Designing a nanobody against an acyl carrier protein

How can one binder cover oily side chains while also satisfying the acids, amides and exposed backbone beside them? That is the problem posed by this patch of helix and loop on an acyl carrier protein from Flavobacteriaceae. All structures and binding effects described here come from computation, not experiment.

Target sequence: MKKDFLKNFESILDEEPNFKLEMNSKFRDLDEWDSLTALSLIVMLDEKYNVKLSGDQIKVFETLEDIFNIL

Starting nanobody: QVQLQESGGGLVQPGGSLRLSCAASGSITNINYMGWYRQPPGKQREWVATIFKGGYIYYADSVKGRFAISRDNAKNTVYLQMNDLKPEDTAVYYCNALINGVESWGQGTQVTVSS

The predicted pose of the binder on its target:
Amino acid sequence: MKKDFLKNFESILDEEPNFKLEMNSKFRDLDEWDSLTALSLIVMLDEKYNVKLSGDQIKVFETLEDIFNIL
Amino acid sequence: QVQLQESGGGLVQPGGSLRLSCAASGSITNINYMGWYRQPPGKQREWVATIFKGGYIYYADSVKGRFAISRDNAKNTVYLQMNDLKPEDTAVYYCNALINGVESWGQGTQVTVSS
């Protein structure tokens, strides 16, 4: 479910997002986005969706929908 | 268990082409992605291209426009068409896949681009 994905993505953040998260959101535009946030995303995708991605593979996705499409 | 077998490597002159294949075998119920990494001599392994389920394809910047990844779903096989090859493309190319929730790697196939 897209709603569940947005909730799970938001759960990797320590701070409130600087904009409303939607499926077309560019997640690297988040103020909190850094290498640690990228690792947290990789872990969440593995734990919640059993999808194992490398850091290089994550770099190719621009929007939350890009990620959701391959889950 | 799933096994990946690469083929198609070899020696080629600059500007030439090669086509790599990687066949997945074993108990296959779900393929999330198949793709390629490469390890140039003396360097760390680097990502090249991935085809995800749903047909979403992504490339590393260094190979865009020269390499094309494709998949034959009936054969559980991914291909890497490599055109306009350059000496810096010399590497061992590894097939990589996420199948049945398990990441798998092939043994590697050598590609050498030399005049």

Residues are numbered sequentially along each chain, without an antibody numbering scheme. Target residues are marked as such, and all others belong to the binder, whose three variable loops are CDR1, CDR2 and CDR3. Each mutant is made from the parent sequence, the best design so far, and compared with it.

1. In CDR1, Y33 hydrogen bonds to the backbone of target K52 and packs on target L53, while V102 in CDR3 makes no steady contact. Is Y33M/V102Q bad news for binding? Result: No, the prediction is good news, and this mutant becomes the parent sequence. The pose shifts. M33 lies against target Q57, V60 and F61, Q102 grazes target K52, and N32 reaches target I70. Y37 trades its hydrogen bond with target S54 for one with the backbone of target D56. Flexible methionine may suit this largely nonpolar patch, but the two substitutions cannot be credited separately.

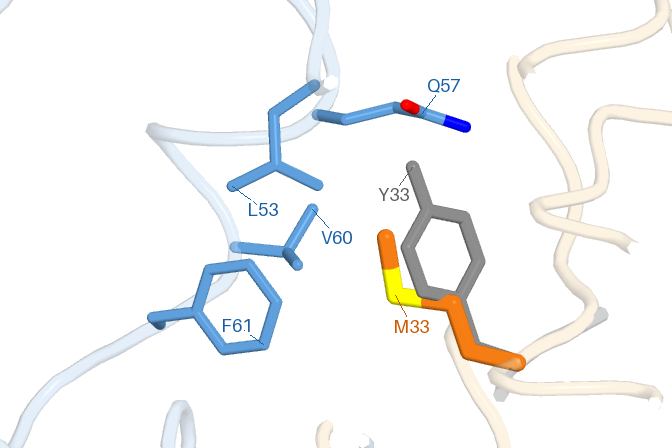
Y33M near target L53, Q57, V60 and F61, with the old binder laid onto the new pose; in the close-ups, old side chains are gray, new ones orange and target residues blue. Here and below, any dashes link polar atoms that lie close in one sampled model; the text goes by what most predictions agree on, which may be fewer bonds.

2. L98 in CDR3 rests on target V51, L53 and Q57. Does L98F damage binding? Result: It does; predicted binding suffers badly, and no reliable pose emerges. A rigid ring may be too bulky for the space that leucine fills.

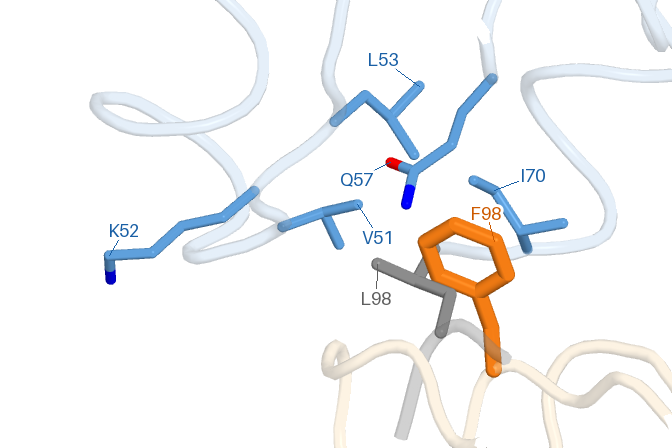
L98F with target V51, K52, L53, Q57 and I70.

3. T50 in CDR2 only brushes target V60. Is T50V an improvement over the parent sequence? Result: No, it is predicted to be on par and is not kept. V50 packs on target V60, M33 reaches target I70 and W47 reaches target K59. However, M33 leaves target V60 and L98 leaves target L53, so gains and losses may cancel.

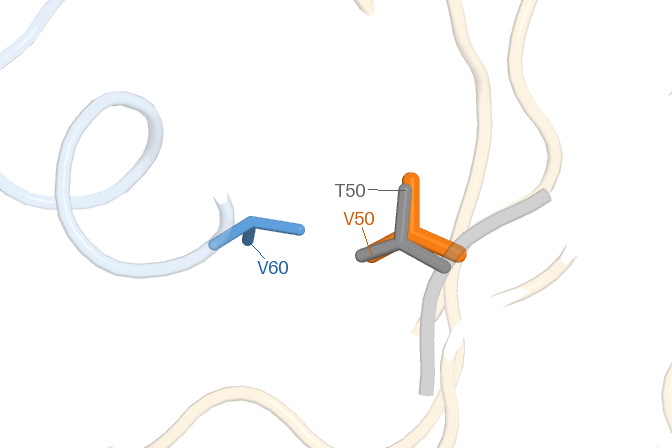
T50V with target V60.

4. Y58 in CDR2 packs on target E62 and D66 and hydrogen bonds to the latter. E103 in CDR3 hydrogen bonds to target S54 and touches target Q57, close to the like charge of target D56. If Y58E/E103K were the only difference, would binding stay the same? Result: No, it is expected to fall sharply, with no dependable pose. E58 would put an acid beside two target acids, and K103 cannot accept a hydrogen bond as glutamate does. Either could be responsible.

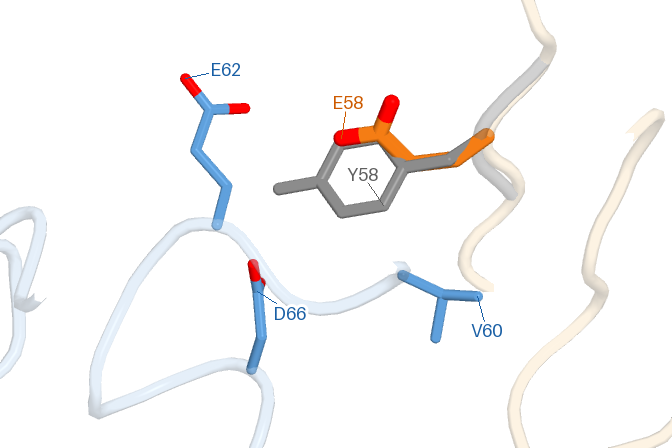
Y58E near target V60, E62 and D66, laid onto the parent pose.

5. L98 sits against target V51, L53 and Q57. Might L98Y be bad news for binding? Result: Yes, very bad news in the prediction, which finds no convincing pose. Tyrosine has the bulk of phenylalanine plus a hydroxyl that needs a partner, so crowding is again plausible.

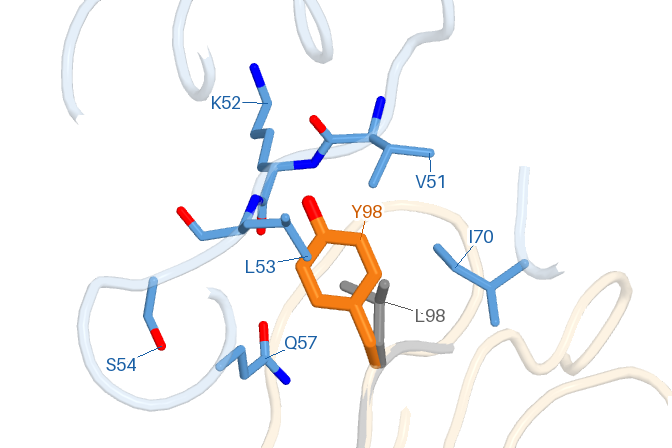
L98Y near target V51, K52, L53, S54, Q57 and I70, laid onto the parent pose.

6. L98 and E103 both touch target Q57, with L98 also on target V51 and L53 and E103 bonded to target S54. Does L98M/E103Y harm binding? Result: It does; modelled binding suffers greatly and the pose becomes uncertain. Leucine's branched shape and glutamate's carboxylate disappear together, so this says little about methionine alone.

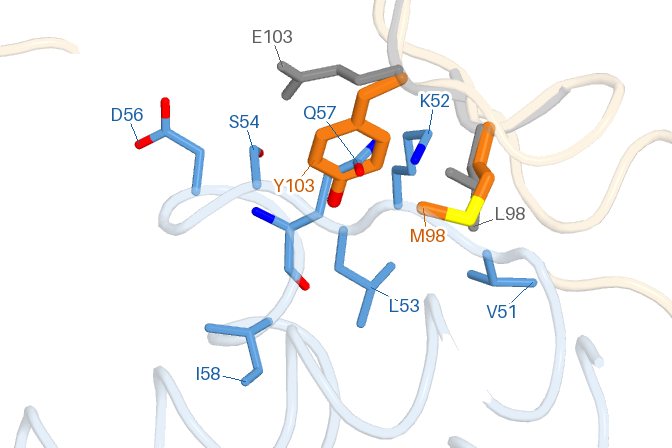
L98M/E103Y near target V51, K52, L53, S54, D56, Q57 and I58, laid onto the parent pose.

7. N32 in CDR1 packs on target I70 and hydrogen bonds to its backbone. Does N32D improve on the parent sequence? Result: No, it is a large predicted step backward, without a trustworthy pose. Aspartate is nearly the same shape but cannot donate a hydrogen bond, and its charge probably sits poorly near backbone oxygens at the end of the target chain.

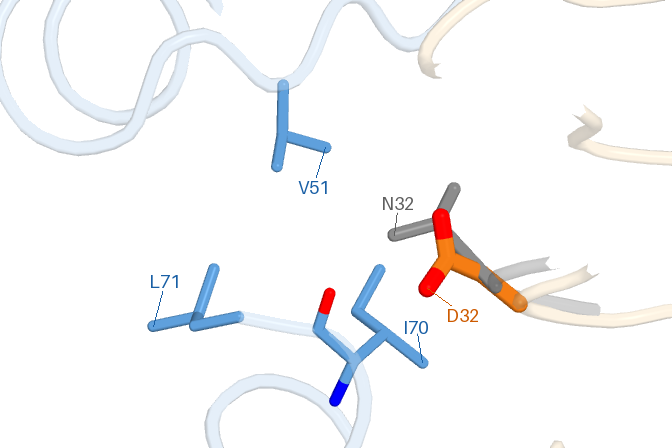
N32D with target V51, I70 and L71.

8. F52 in CDR2 covers target V60, F61 and I70, while L98 covers target V51, L53 and Q57. With F52Y/L98R as the only change, would binding remain the same? Result: No, it is computed to drop steeply, and no pose is well supported. Both substitutions bring polar groups to largely oily surfaces, a likely cost that cannot be divided between them.

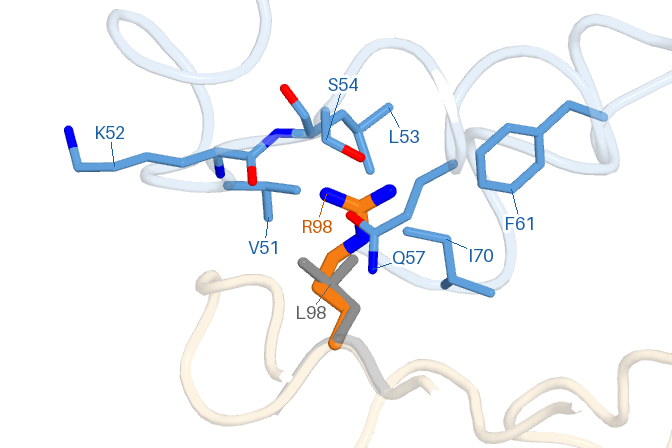
L98R near target V51, K52, L53, S54, Q57, F61 and I70, laid onto the parent pose.

9. In CDR3, G101 forms a backbone-to-backbone hydrogen bond with target K52, which Q102 hardly touches. Is G101H/Q102D bad news for binding? Result: Yes, binding is predicted to weaken. H101 keeps the backbone bond, packs on target V51 and bonds to the backbone of target I70, while D102 stays marginal. Meanwhile L98 moves from target V51 and Q57 to target I70, and K53 loses its bond to the backbone of target L71. The new contacts may displace more useful ones, though neither substitution is tested alone.

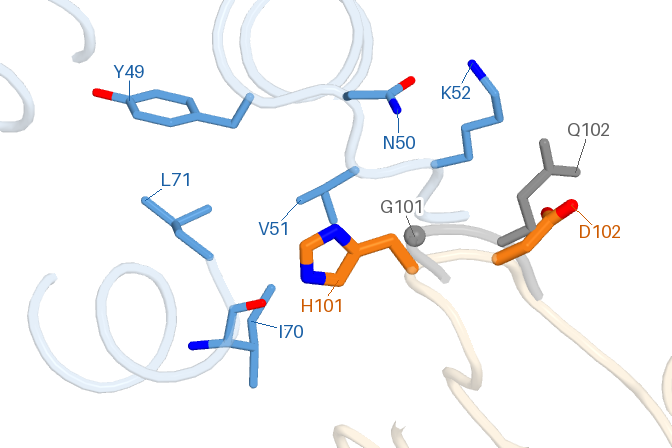
G101H/Q102D with target Y49, N50, V51, K52, I70 and L71.

10. E103 bonds to target S54 and packs on target Q57, near the negative charge of target D56. Does E103V damage binding? Result: It does; predicted binding suffers severely, with no credible pose. Valine removes the repulsion but also the reach and the hydrogen bond, which seem to matter more. The earlier lysine and tyrosine mutants are consistent with this.

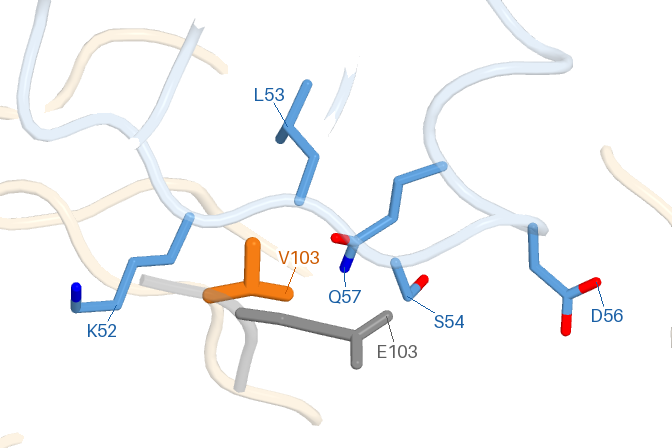
E103V with target K52, L53, S54, D56 and Q57.

11. F52 lies on target V60, F61 and I70. Is F52I an improvement over the parent sequence? Result: Yes, a predicted improvement, and it becomes the parent sequence. I52 packs on target N69 and I70, and Y58 moves from target E62 onto target V60. M33 loses target V60 and L98 loses target L53. A smaller, still nonpolar side chain may let its neighbors settle better, but the contacts alone do not explain the gain.

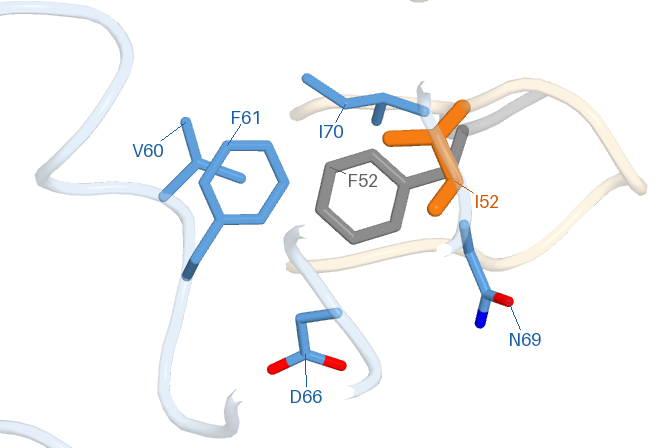
F52I with target V60, F61, D66, N69 and I70.

12. Y58 now packs on target V60 and D66 and hydrogen bonds to the latter. If Y58H were the only difference, would binding hold steady? Result: No, it is expected to decrease. H58 keeps both packing contacts and Y56 gains one with target N69, but the hydrogen bond is gone. Histidine is probably too short to stand in for tyrosine's hydroxyl.

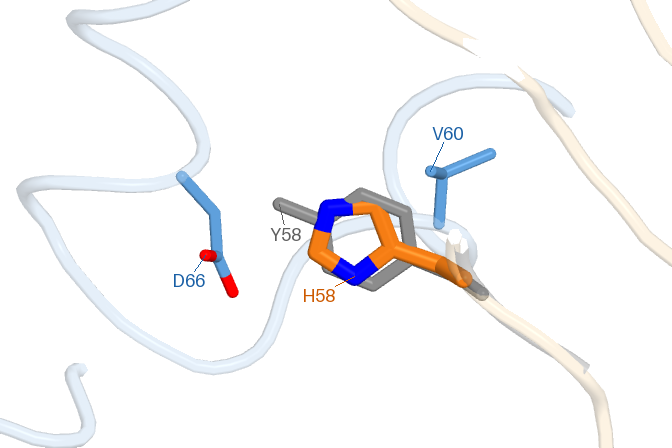
Y58H with target V60 and D66.

13. Y58 offers its ring to target V60 and its hydroxyl to target D66. Would Y58Q be bad news for binding? Result: Yes, the predicted loss is large. Q58 merely skims target V60, E62 and D66, and both E103 and W105 move away from target D56. The comparison with histidine suggests that ring packing matters as well as the hydrogen bond.

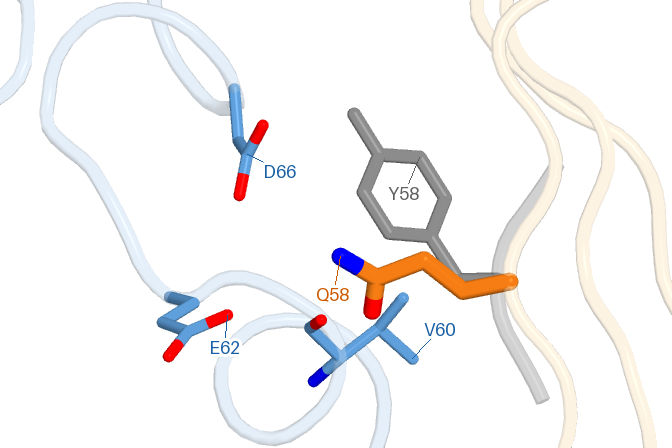
Y58Q with target V60, E62 and D66.

14. Y56 in CDR2 makes only glancing contact with target N69. Does Y56L hurt binding? Result: It doesn't; predicted binding is stable, and the parent sequence stays. L56 is just as peripheral, while K53 gains contact with target I70 and Q102 with target K52. The ring here appears dispensable.

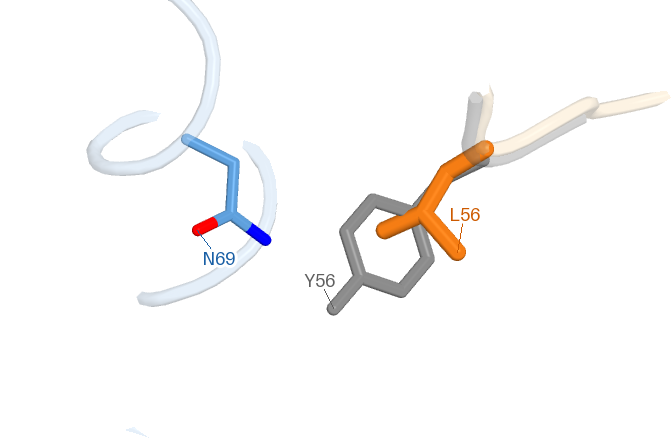
Y56L with target N69.

15. Y56 sits at the edge of the interface, brushing target N69. Is Y56K an improvement over the parent sequence? Result: No, it is a step backward in the prediction. K56 forms a salt bridge with target D66, but E103 and W105 draw away from target D56. An exposed salt bridge competes with water and may not repay the packing lost elsewhere.

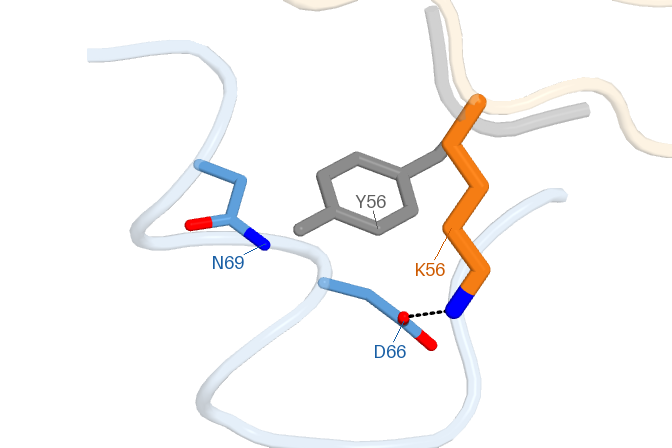
Y56K with target D66 and N69.

16. With I52 in place, T50 packs on target V60. If T50V were the only difference, would binding remain the same? Result: No, it is predicted to increase, and this mutant becomes the parent sequence. V50 stays on target V60, I52 gains target F61, and W47 packs on target K59 and bonds to its backbone. Replacing a hydroxyl with a methyl plausibly suits a nonpolar partner. The same substitution was neutral beside F52, so its benefit seems to depend on position 52.

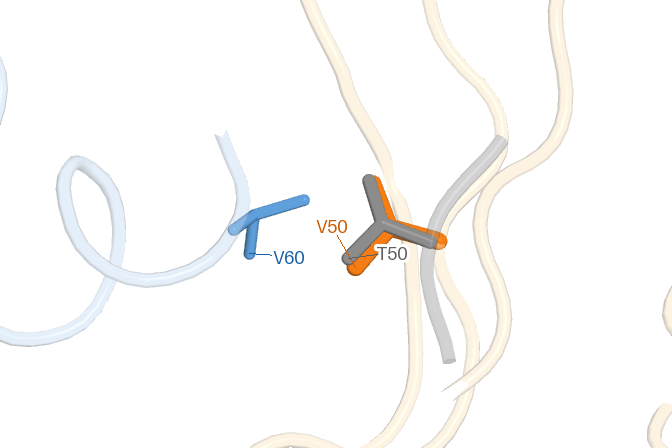
T50V with target V60.

17. M33 touches target Q57 and F61, and I52 touches target F61, N69 and I70. Is M33W/I52V bad news for binding? Result: Yes, modelled binding is much weaker. W33 adds target V60, but V52 retains only target I70. W47 loses its bond to the backbone of target K59, and the backbone of A97 loses its bond to target Q57. Tryptophan may wedge the surfaces apart, valine may leave a gap, or both.

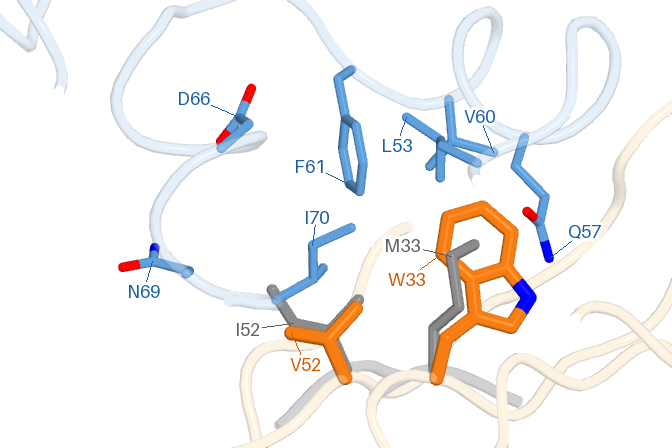
M33W/I52V with target L53, Q57, V60, F61, D66, N69 and I70.

18. In this parent sequence, L98 packs on target V51 and Q57. Does L98F damage binding here? Result: It does; predicted binding suffers heavily, again without a reliable pose. The changes in CDR2 apparently make no room for a ring.

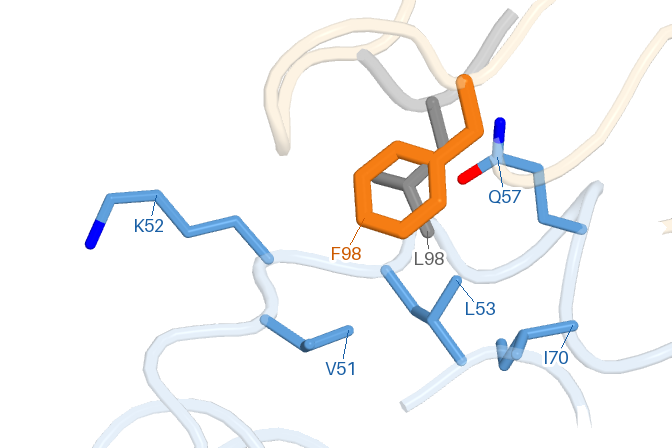
L98F with target V51, K52, L53, Q57 and I70.

The best design is mutant 16, which carries Y33M/T50V/F52I/V102Q and is predicted, with a confident interface, to bind far better than the starting nanobody.

Final sequence: QVQLQESGGGLVQPGGSLRLSCAASGSITNINMMGWYRQPPGKQREWVAVIIKGGYIYYADSVKGRFAISRDNAKNTVYLQMNDLKPEDTAVYYCNALINGQESWGQGTQVTVSS

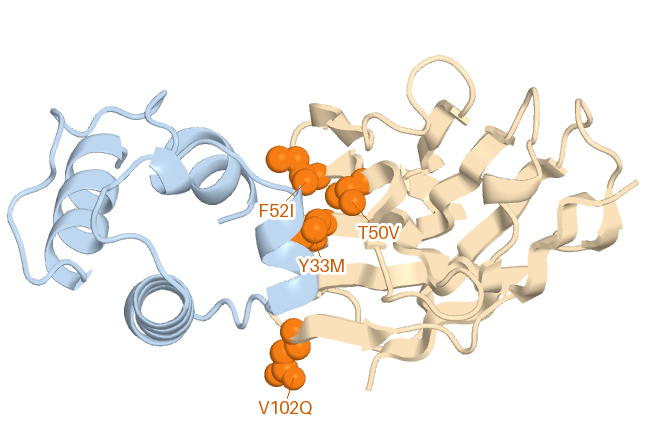
The final complex, with the target pale blue, the binder pale orange and the side chains that differ from the start as orange spheres.

What does this target want from a binder? The predictions favor medium-sized nonpolar side chains over its oily patches: M33, V50 and I52 around target V60, F61 and I70, and L98 on target V51 and Q57. They favor tyrosine at 58, for both its ring and its hydrogen bond to target D66, a neutral amide at 32 for the backbone of target I70, and glutamate at 103 for target S54, despite the nearby acid.

The final model also pairs Y37, R45 and W105 with target D56, and N96 and A97 with target Q57, though these positions are never varied. W47, K53 and G101 bond to the target backbone at K59, L71 and K52, respectively.

The predictions argue against aromatic rings at 98, an acid at 32, smaller polar residues at 58, valine at 103 and lysine at 56, where leucine is tolerated. They also discourage accepting a new contact at the expense of established packing and backbone hydrogen bonds.